Side-chain requirements of a minibinder against a DUF5082 domain protein

The target was a DUF5082 domain-containing protein from Carnobacterium maltaromaticum, or possibly one domain of it. Its binding site was mostly helical, with some loop residues, and mixed aliphatic and aromatic side chains with charged ones.

Target sequence: MAKTEQEKAAEDAAKVAEKKKQRDANNKSIKESKAKIKTYDDKIAANNVILEDLRQAVEDVKKLQKEIETEHTNLIDNTEWTVNSDYDFGVHVKDFKGVYISDCKEAFLMNFQNPLGSFGIVMKAITSKTTIVKAIEDKIEEKERIVKGLNTKVENEQVNINLMNFFNGLL

Starting design, an 81-residue minibinder: SKLEELKELADFIAEELKKVKKEYKKAEEKVIKIIEEYGDNFTEKLLKAIRKLQNLEFDIFVLSGFYNAVKEVIEKLEEEQ

Predicted complex (target, then binder):
């Protein structure tokens, strides 16, 4: 049962070789995890640039929505100016030259200057901007989910690095 | 007759409203597509598309108001018969 000096030396060399093999495998895993983290962080940065643009667009559309009272006043002023002049109602009506368009001017003015009619115009413009804000916010949520998923992947790779470092300390 | 010409005007405005509403739907879809497909010049493309959408909103409101006014005059003339 006694081992020779030659048998002990061979066993010791085998132990050193096995520890080196295990350390090399652990270091390879660390290197691979660090490369993945770099990739994930680059994707996170790219998505954060997009998120900044989308958040600014929400603020821009909400600002336009707050300016709708000014737009409402401009619609009323433009309507009154249009009724009181020979100005074309834009390109869509200018080709019609029927005799009785002027007979409708008073009814047209009353329809547009009626508070309920003007409110309907404002409410449609507000609804349009609300729909656009909702669409942008949905895109923001999509990108936020992507960033959250990428952050989780970074955390998992960091756990692996910590684990491999711990194993190396045991060698 | 006056009544006949006003009815022709109402029909003309109704046809223009159909065309503008179709263009409005396309413009609305374009705004959504710009948001969903985010890409180069996002802010410029979005604001330009919203401006086109707002111009079509104005056209719809003016044409709708004019249509309603013409219909009111037609209804008054028909009541006098």
């Amino acid at each position: 049962m006694a081992k020779t000096e030659q048998e002990k030396a061979a066993e010791d060399a085998a132990k050193v070789a096995e520890k080196k093999k295990q350390r090399d495998a652990n270091n390879k895993s660390i290197k691979e995890s660090k490369a993945k983290i770099k990739t994930y962080d680059d994707k996170i940065a790219a998505n954060n640039v997009i998120l900044e643009d989308l958040r600014q667009a929400v603020e821009d559309v909400k600002k336009l929505q707050k300016e709708i009272e000014t737009e409402h006043t401009n619609l009323i002023d433009n309507t009154e100016w249009t009724v009181n002049s020979d100005y074309d109602f834009g390109v869509h009506v200018k080709d019609f030259k029927g005799v009785y368009i002027s007979d409708c001017k008073e009814a047209f003015l009353m329809n547009f200057q009626n508070p309920l009619g003007s409110f309907g115009i404002v409410m449609k413009a507000i609804t349009s901007k609300t729909t656009i804000v909702k669409a942008i916010e949905d895109k923001i949520e999509e990108k936020e989910r992507i960033v959250k998923g990428l952050n989780t992947k970074v955390e998992n790779e960091q756990v692996n690095i910590n684990l491999m470092n711990f194993f190396n300390g045991l060698l | 007759s006056k009544l006949e010409e006003l009815k022709e005007l109402a029909d003309f405005i109704a046809e223009e409203l159909k065309k503008v509403k179709k263009e409005y739907k396309k413009a609305e879809e374009k705004v959504i597509k710009i948001i969903e497909e985010y890409g180069d010049n996002f802010t410029e493309k979005l604001l330009k598309a919203i401006r086109k959408l707002q111009n079509l909103e104005f056209d719809i409101f003016v044409l709708s108001g004019f249509y309603n006014a013409v219909k009111e005059v037609i209804e008054k003339l028909e009541e006098e018969q």

The binder met the target through two helices and their connecting loop. All structures and effects described here were computed rather than measured, with each outcome resting on a score given to the predicted interface. Each candidate carried binder mutations and was compared with the reference, the best design up to that point.

1. The first candidate carried Y38N+F61L. In the binder's loop, Tyr38 had rested against target Ile50 and hydrogen-bonded to Asp53, while Phe61 in helix 2 had touched target Leu75, Phe112 and Ile121. The candidate ranked worse. Asn38 only grazed target Lys139 and Lys143, and Leu61 exchanged Leu75 for Ser118. Losing the tyrosine's contacts may have been costly, but the two mutations could not be separated.

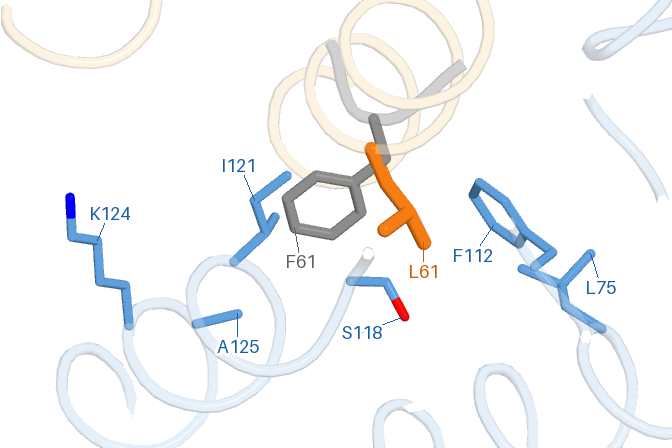
F61L near target Leu75, Phe112, Ser118 and Ile121, with the old side chain gray, the new one orange and target residues blue. Only one of the repeated predictions is pictured each time, with dashes for its possible hydrogen bonds; the text counts only contacts that most of the models share.

2. K2Y+F61A replaced Lys2 in helix 1, which had touched target Tyr100 and formed a salt bridge with Asp103, and removed the ring that Phe61 had set against Leu75, Phe112 and Ile121. Predicted affinity rose, and this candidate became the reference. Tyr2 hydrogen-bonded to target Asp103, and the pose shifted, placing Ala61 against target Phe119, Val122 and Met123. Binder Leu46 and Leu47 also gained contacts. The smaller side chain may have let helix 2 settle differently, although neither mutation was tested alone.

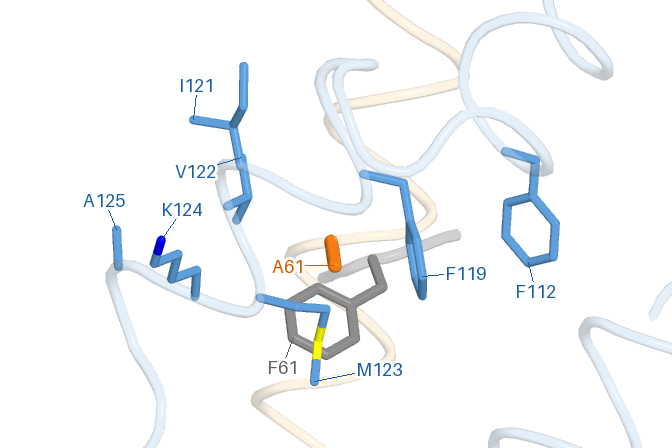
F61A with target Phe112, Phe119, Ile121, Val122 and Met123.

3. A61V enlarged the alanine lying against target Phe119, Val122 and Met123. The mutation was expected to reduce affinity. Val61 touched target Phe112 and Ile121, as phenylalanine and leucine had, and binder Leu46 and Leu47 lost their contacts with the target's own Val61. Even modest extra bulk here appeared to disturb the fit further along the helix.

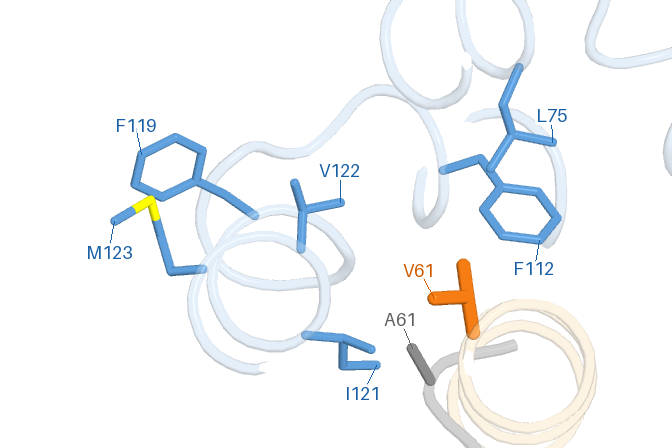
A61V among target Phe112, Phe119, Ile121, Val122 and Met123.

4. In V62Y+L63D, the helix 2 residues exchanged were Val62, which had met target Phe89, Phe112 and Phe119, and Leu63, which had touched His92. This design was inferior by the score. Tyr62 lay against target Leu75 and Thr79 instead, while Asp63 stayed beside His92. The tyrosine may have been too large for the valine's aromatic niche, or the new charge may have been poorly accommodated.

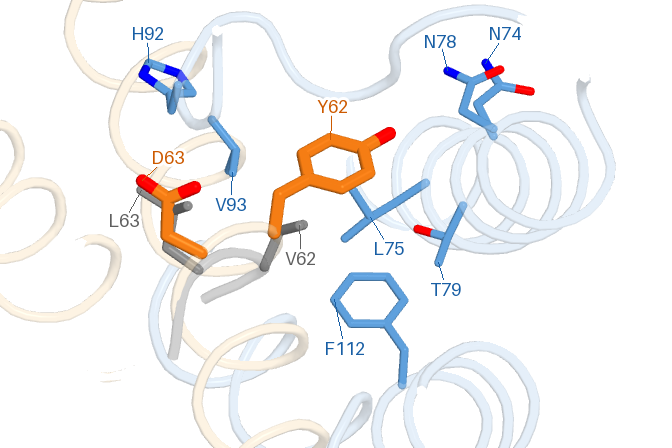
V62Y+L63D with target Leu75, Thr79, His92 and Phe112.

5. L53Q+N55I altered two helix 2 positions where Leu53 had contacted target Ser128 and Ile132, and Asn55 had hydrogen-bonded to His72. The candidate was predicted to bind worse. Gln53 only brushed Ile132, and Ile55 found no lasting partner. Either mutation could have been responsible, since one weakened a nonpolar contact and the other removed a hydrogen bond.

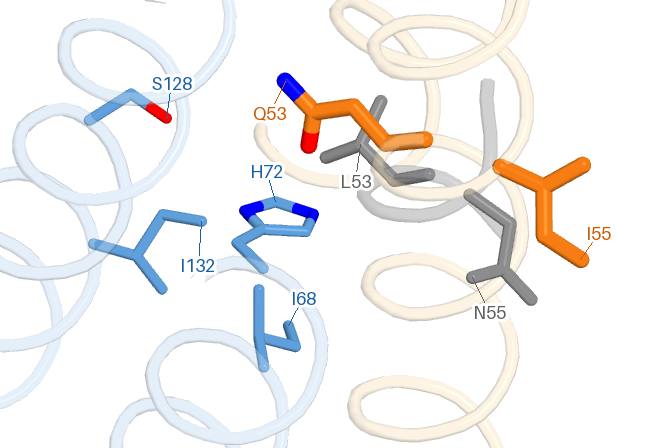
L53Q+N55I beside target Ile68, His72, Ser128 and Ile132.

6. F58N+E72L also fell in helix 2. Phe58 had lain among target His72, Leu75, Ile76 and Phe119, whereas Glu72 had scarcely reached Ala107 and Asn111. Predicted affinity fell. Asn58 made no persistent contact with the target, and Leu72 remained peripheral. The likelier cause was the loss of a ring from a largely hydrophobic patch, which a short amide would cover poorly.

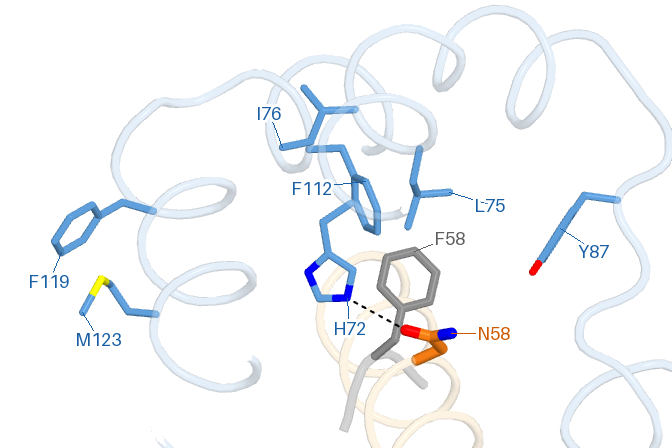
F58N near target His72, Leu75, Ile76 and Phe119.

7. E5M replaced a helix 1 glutamate that had only grazed target Phe96. The design ranked worse. Met5 reached target Val99, but binder Leu46, Leu47 and Arg51 lost contacts far from the mutation. The local gain did not explain the outcome.

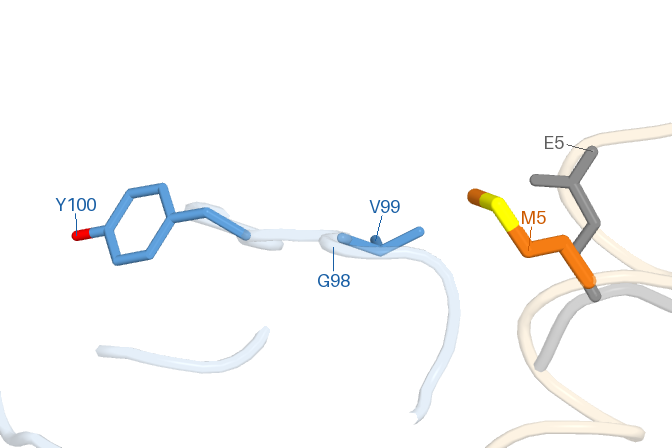
E5M beside target Gly98, Val99 and Tyr100.

8. Thr43 in helix 2, which had made only marginal contact with target Asp60, was mutated in T43I. The result was inferior by the score. Ile43 touched target Gln56 and Ala57, while binder Leu46 and Leu47 lost contact with target Val61, and Leu47 with Leu64. Added hydrophobic bulk on this fairly polar stretch may have displaced more useful packing nearby.

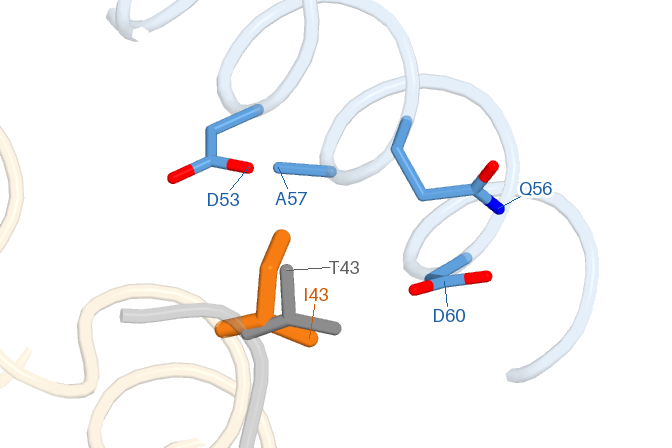
T43I with target Asp53, Gln56, Ala57 and Asp60.

9. V62F+V70W introduced aromatic rings at two valines of helix 2. Val62 had contacted target Phe89, Phe112 and Phe119, and Val70 had touched Cys104. The pair was expected to reduce affinity. Phe62 met target Phe89 and Phe108, and Trp70 added Tyr100, but the pose shifted and binder Phe12 lost target Val93 and Phe96. As with tyrosine at position 62, crowding was a plausible explanation.

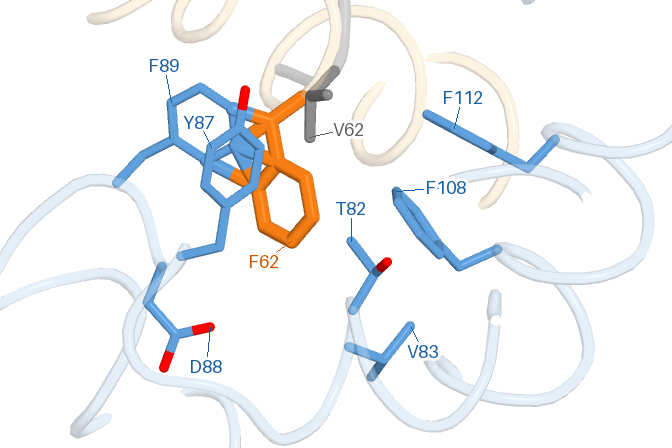
V62F among target Tyr87, Phe89, Phe108 and Phe112.

10. V20L+V70I lengthened Val20 in helix 1, which had just reached target His92, and Val70, which had rested on Cys104. The candidate was predicted to bind worse. Leu20 made fuller contact with His92 and Ile70 kept Cys104, yet binder Leu53, Gln54 and Phe58 lost contacts. Either larger residue may have nudged the helices out of their fit.

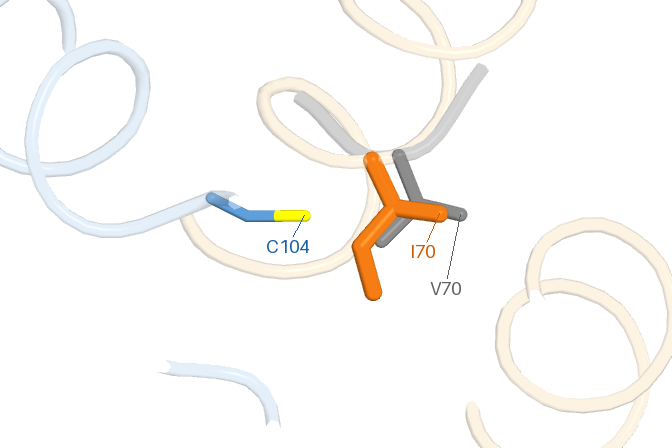
V70I next to target Cys104.

11. Y2K+Q54K restored lysine where Tyr2 had hydrogen-bonded to target Asp103, and replaced Gln54 in helix 2, which had touched Gln65 and Ile68. Predicted affinity was essentially unchanged, and the reference was retained. Lys2 recovered its salt bridge with Asp103, and Lys54 kept the glutamine's partners. Unless opposing effects cancelled, both positions tolerated lysine, which suggested that the earlier gain owed more to F61A than to K2Y.

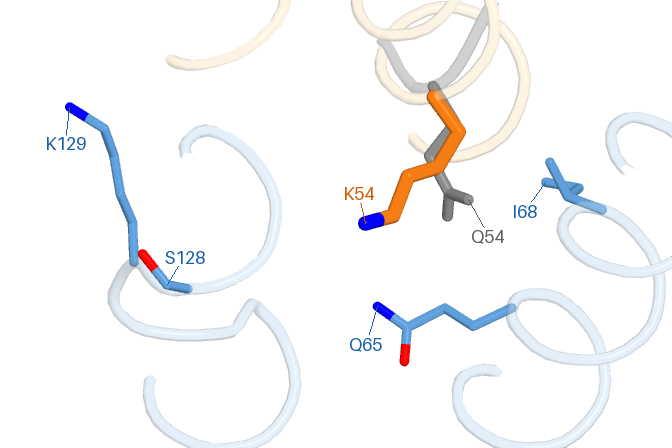
Q54K with target Gln65, Ile68, Ser128 and Lys129.

12. I50V shortened a helix 2 isoleucine that had contacted target Val61, Leu64 and Ile132. This candidate was superior by the score and became the reference. Val50 kept Val61 and Leu64 and exchanged Ile132 for Lys129. Binder Gln54 gained a hydrogen bond to the backbone of target Leu64, and Phe42 and Leu46 gained contacts with Asp53 and Ala57, respectively, though some other contacts were lost. Removing one carbon probably eased the fit while preserving hydrophobic character.

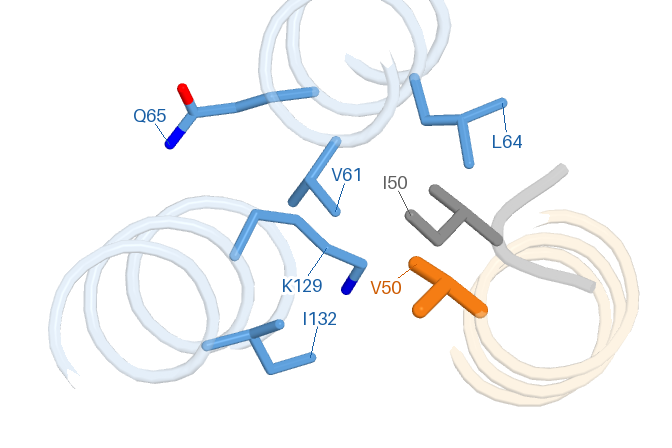
I50V among target Val61, Leu64, Lys129 and Ile132.

13. E72Q neutralized Glu72, which had lightly touched target Ala107. Predicted affinity fell. Gln72 formed a hydrogen bond to target Asn111, but binder Glu5 lost its bond to Tyr100, and Leu47 and Val50 lost hydrophobic contacts. How the mutation caused these distant changes was unclear.

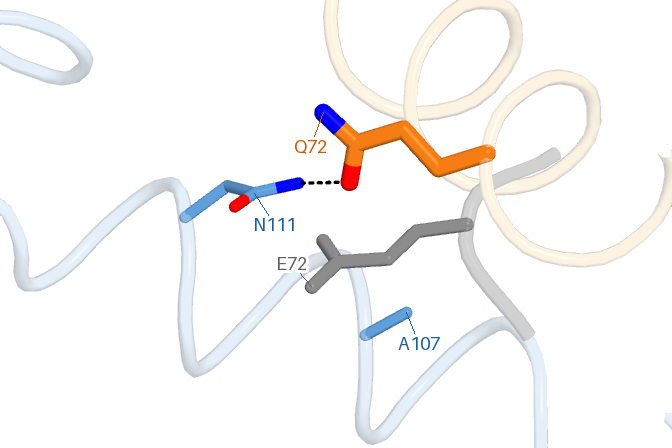
E72Q beside target Ala107 and Asn111.

14. E5R+F58Y reversed the charge of Glu5, by now hydrogen-bonded to target Tyr100, and added a hydroxyl to Phe58, which had lain against Glu71, His72, Leu75 and Phe112. The design ranked far worse. Arg5 only skimmed target Asp95, Phe96 and Tyr100, and Tyr58 retained just Leu75. The hydroxyl may have been hard to bury, although the lost hydrogen bond at position 5 could also have contributed.

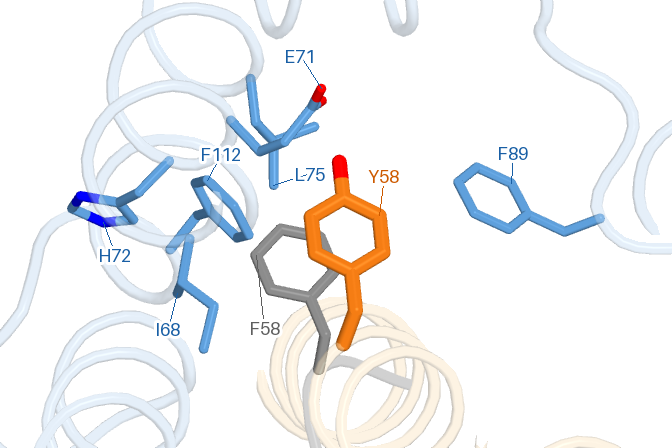
F58Y with target Glu71, His72, Leu75 and Phe112.

15. F58H altered only Phe58, the ring set against target Glu71, His72, Leu75 and Phe112. It was expected to reduce affinity greatly. His58 held no stable contact with the target, and binder Leu46, Leu47 and Val50 also lost partners. Together with the asparagine and tyrosine candidates, this suggested that the site required a nonpolar side chain and that aromaticity alone was insufficient.

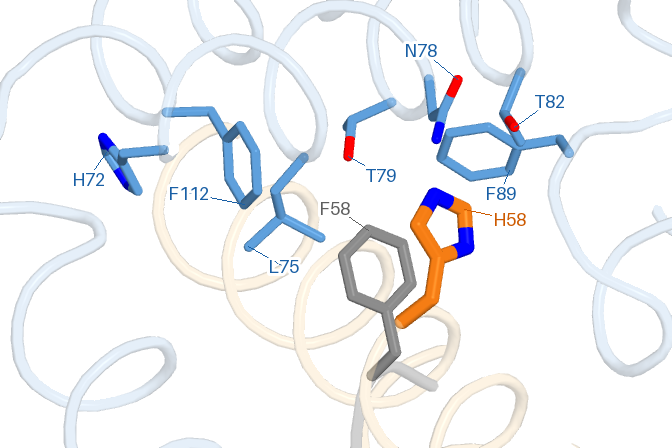
F58H near target His72, Leu75, Phe89 and Phe112.

16. R51M+D59L removed two charges from helix 2. Arg51 had touched target Leu64 and formed a salt bridge with Glu67, while Asp59 had hardly reached Phe89 and Gly90. The candidate was predicted to bind worse. Met51 kept Leu64 but could not form the salt bridge, and Leu59 had no consistent partner. The lost ion pair was a plausible cause, though helix 1 also lost contacts with target His92 and Phe96.

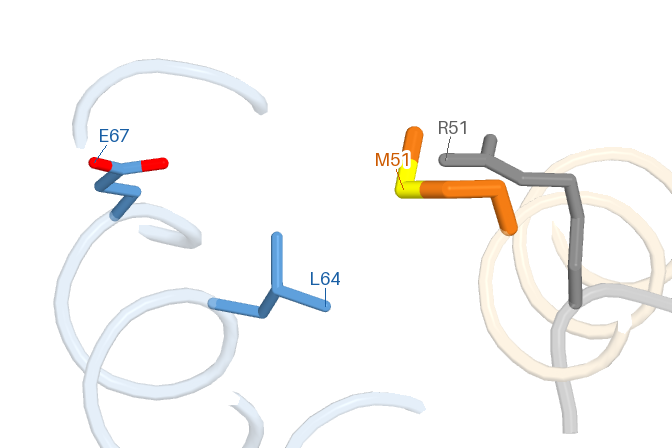
R51M with target Leu64 and Glu67.

17. E36V+D59N replaced Glu36 in helix 1, whose backbone had hydrogen-bonded to target Lys139, and Asp59, on the fringe of Phe89 and Gly90. The candidate ranked about level with the reference, which was retained. Val36 preserved the bond, as expected for a main-chain interaction, and Asn59 only brushed target Asn84 and Tyr87. Neither side chain appeared to matter much.

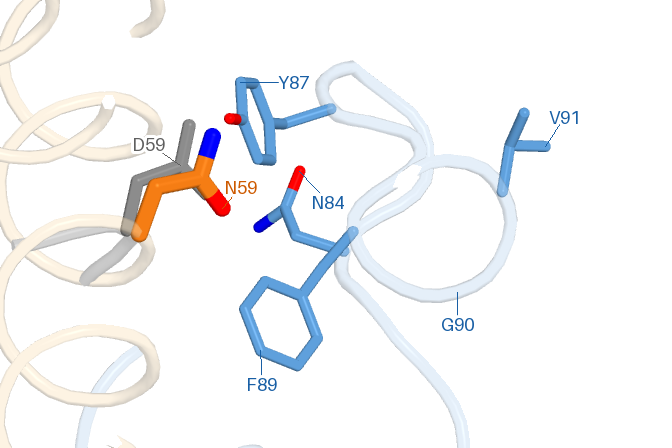
D59N near target Asn84, Tyr87, Phe89 and Gly90.

The best design overall was candidate 12, which carried K2Y+I50V+F61A and ranked far better than the start, with a confidently predicted interface.

Final design: SYLEELKELADFIAEELKKVKKEYKKAEEKVIKIIEEYGDNFTEKLLKAVRKLQNLEFDIAVLSGFYNAVKEVIEKLEEEQ

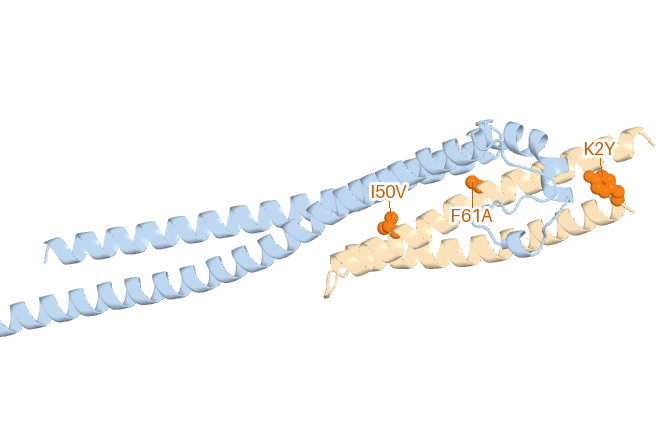
The final complex, with the target pale blue, the binder pale orange and side chains that differ from the start as orange spheres.

The predictions favored a binder whose helix 2 presented hydrophobic side chains of closely matched size. The clearest requirement was phenylalanine at position 58, against target His72, Leu75 and Phe112. Alanine was preferred at 61, near target Ile121, and valine at 50, against target Val61 and Leu64. Valines at 62 and 70 also seemed suitable, although they were only changed in pairs of mutations. Binder Phe42, Phe66 and Ala69 extended this surface, and Leu9 and Phe12 covered target Phe96, but these went untested.

Polar contacts that appeared worth keeping joined binder Tyr38 to target Asp53, Arg51 to Glu67 and Glu5 to Tyr100, while the untested Glu57 engaged target Ser128 and Lys129. Position 2 accepted tyrosine or lysine opposite target Asp103, and positions 36, 54 and 59 seemed to allow some variation. The predictions disfavored polar groups at 58, extra bulk along the contact face of helix 2, and mutations at 5, 43 or 72 that gained a peripheral contact while packing was lost elsewhere.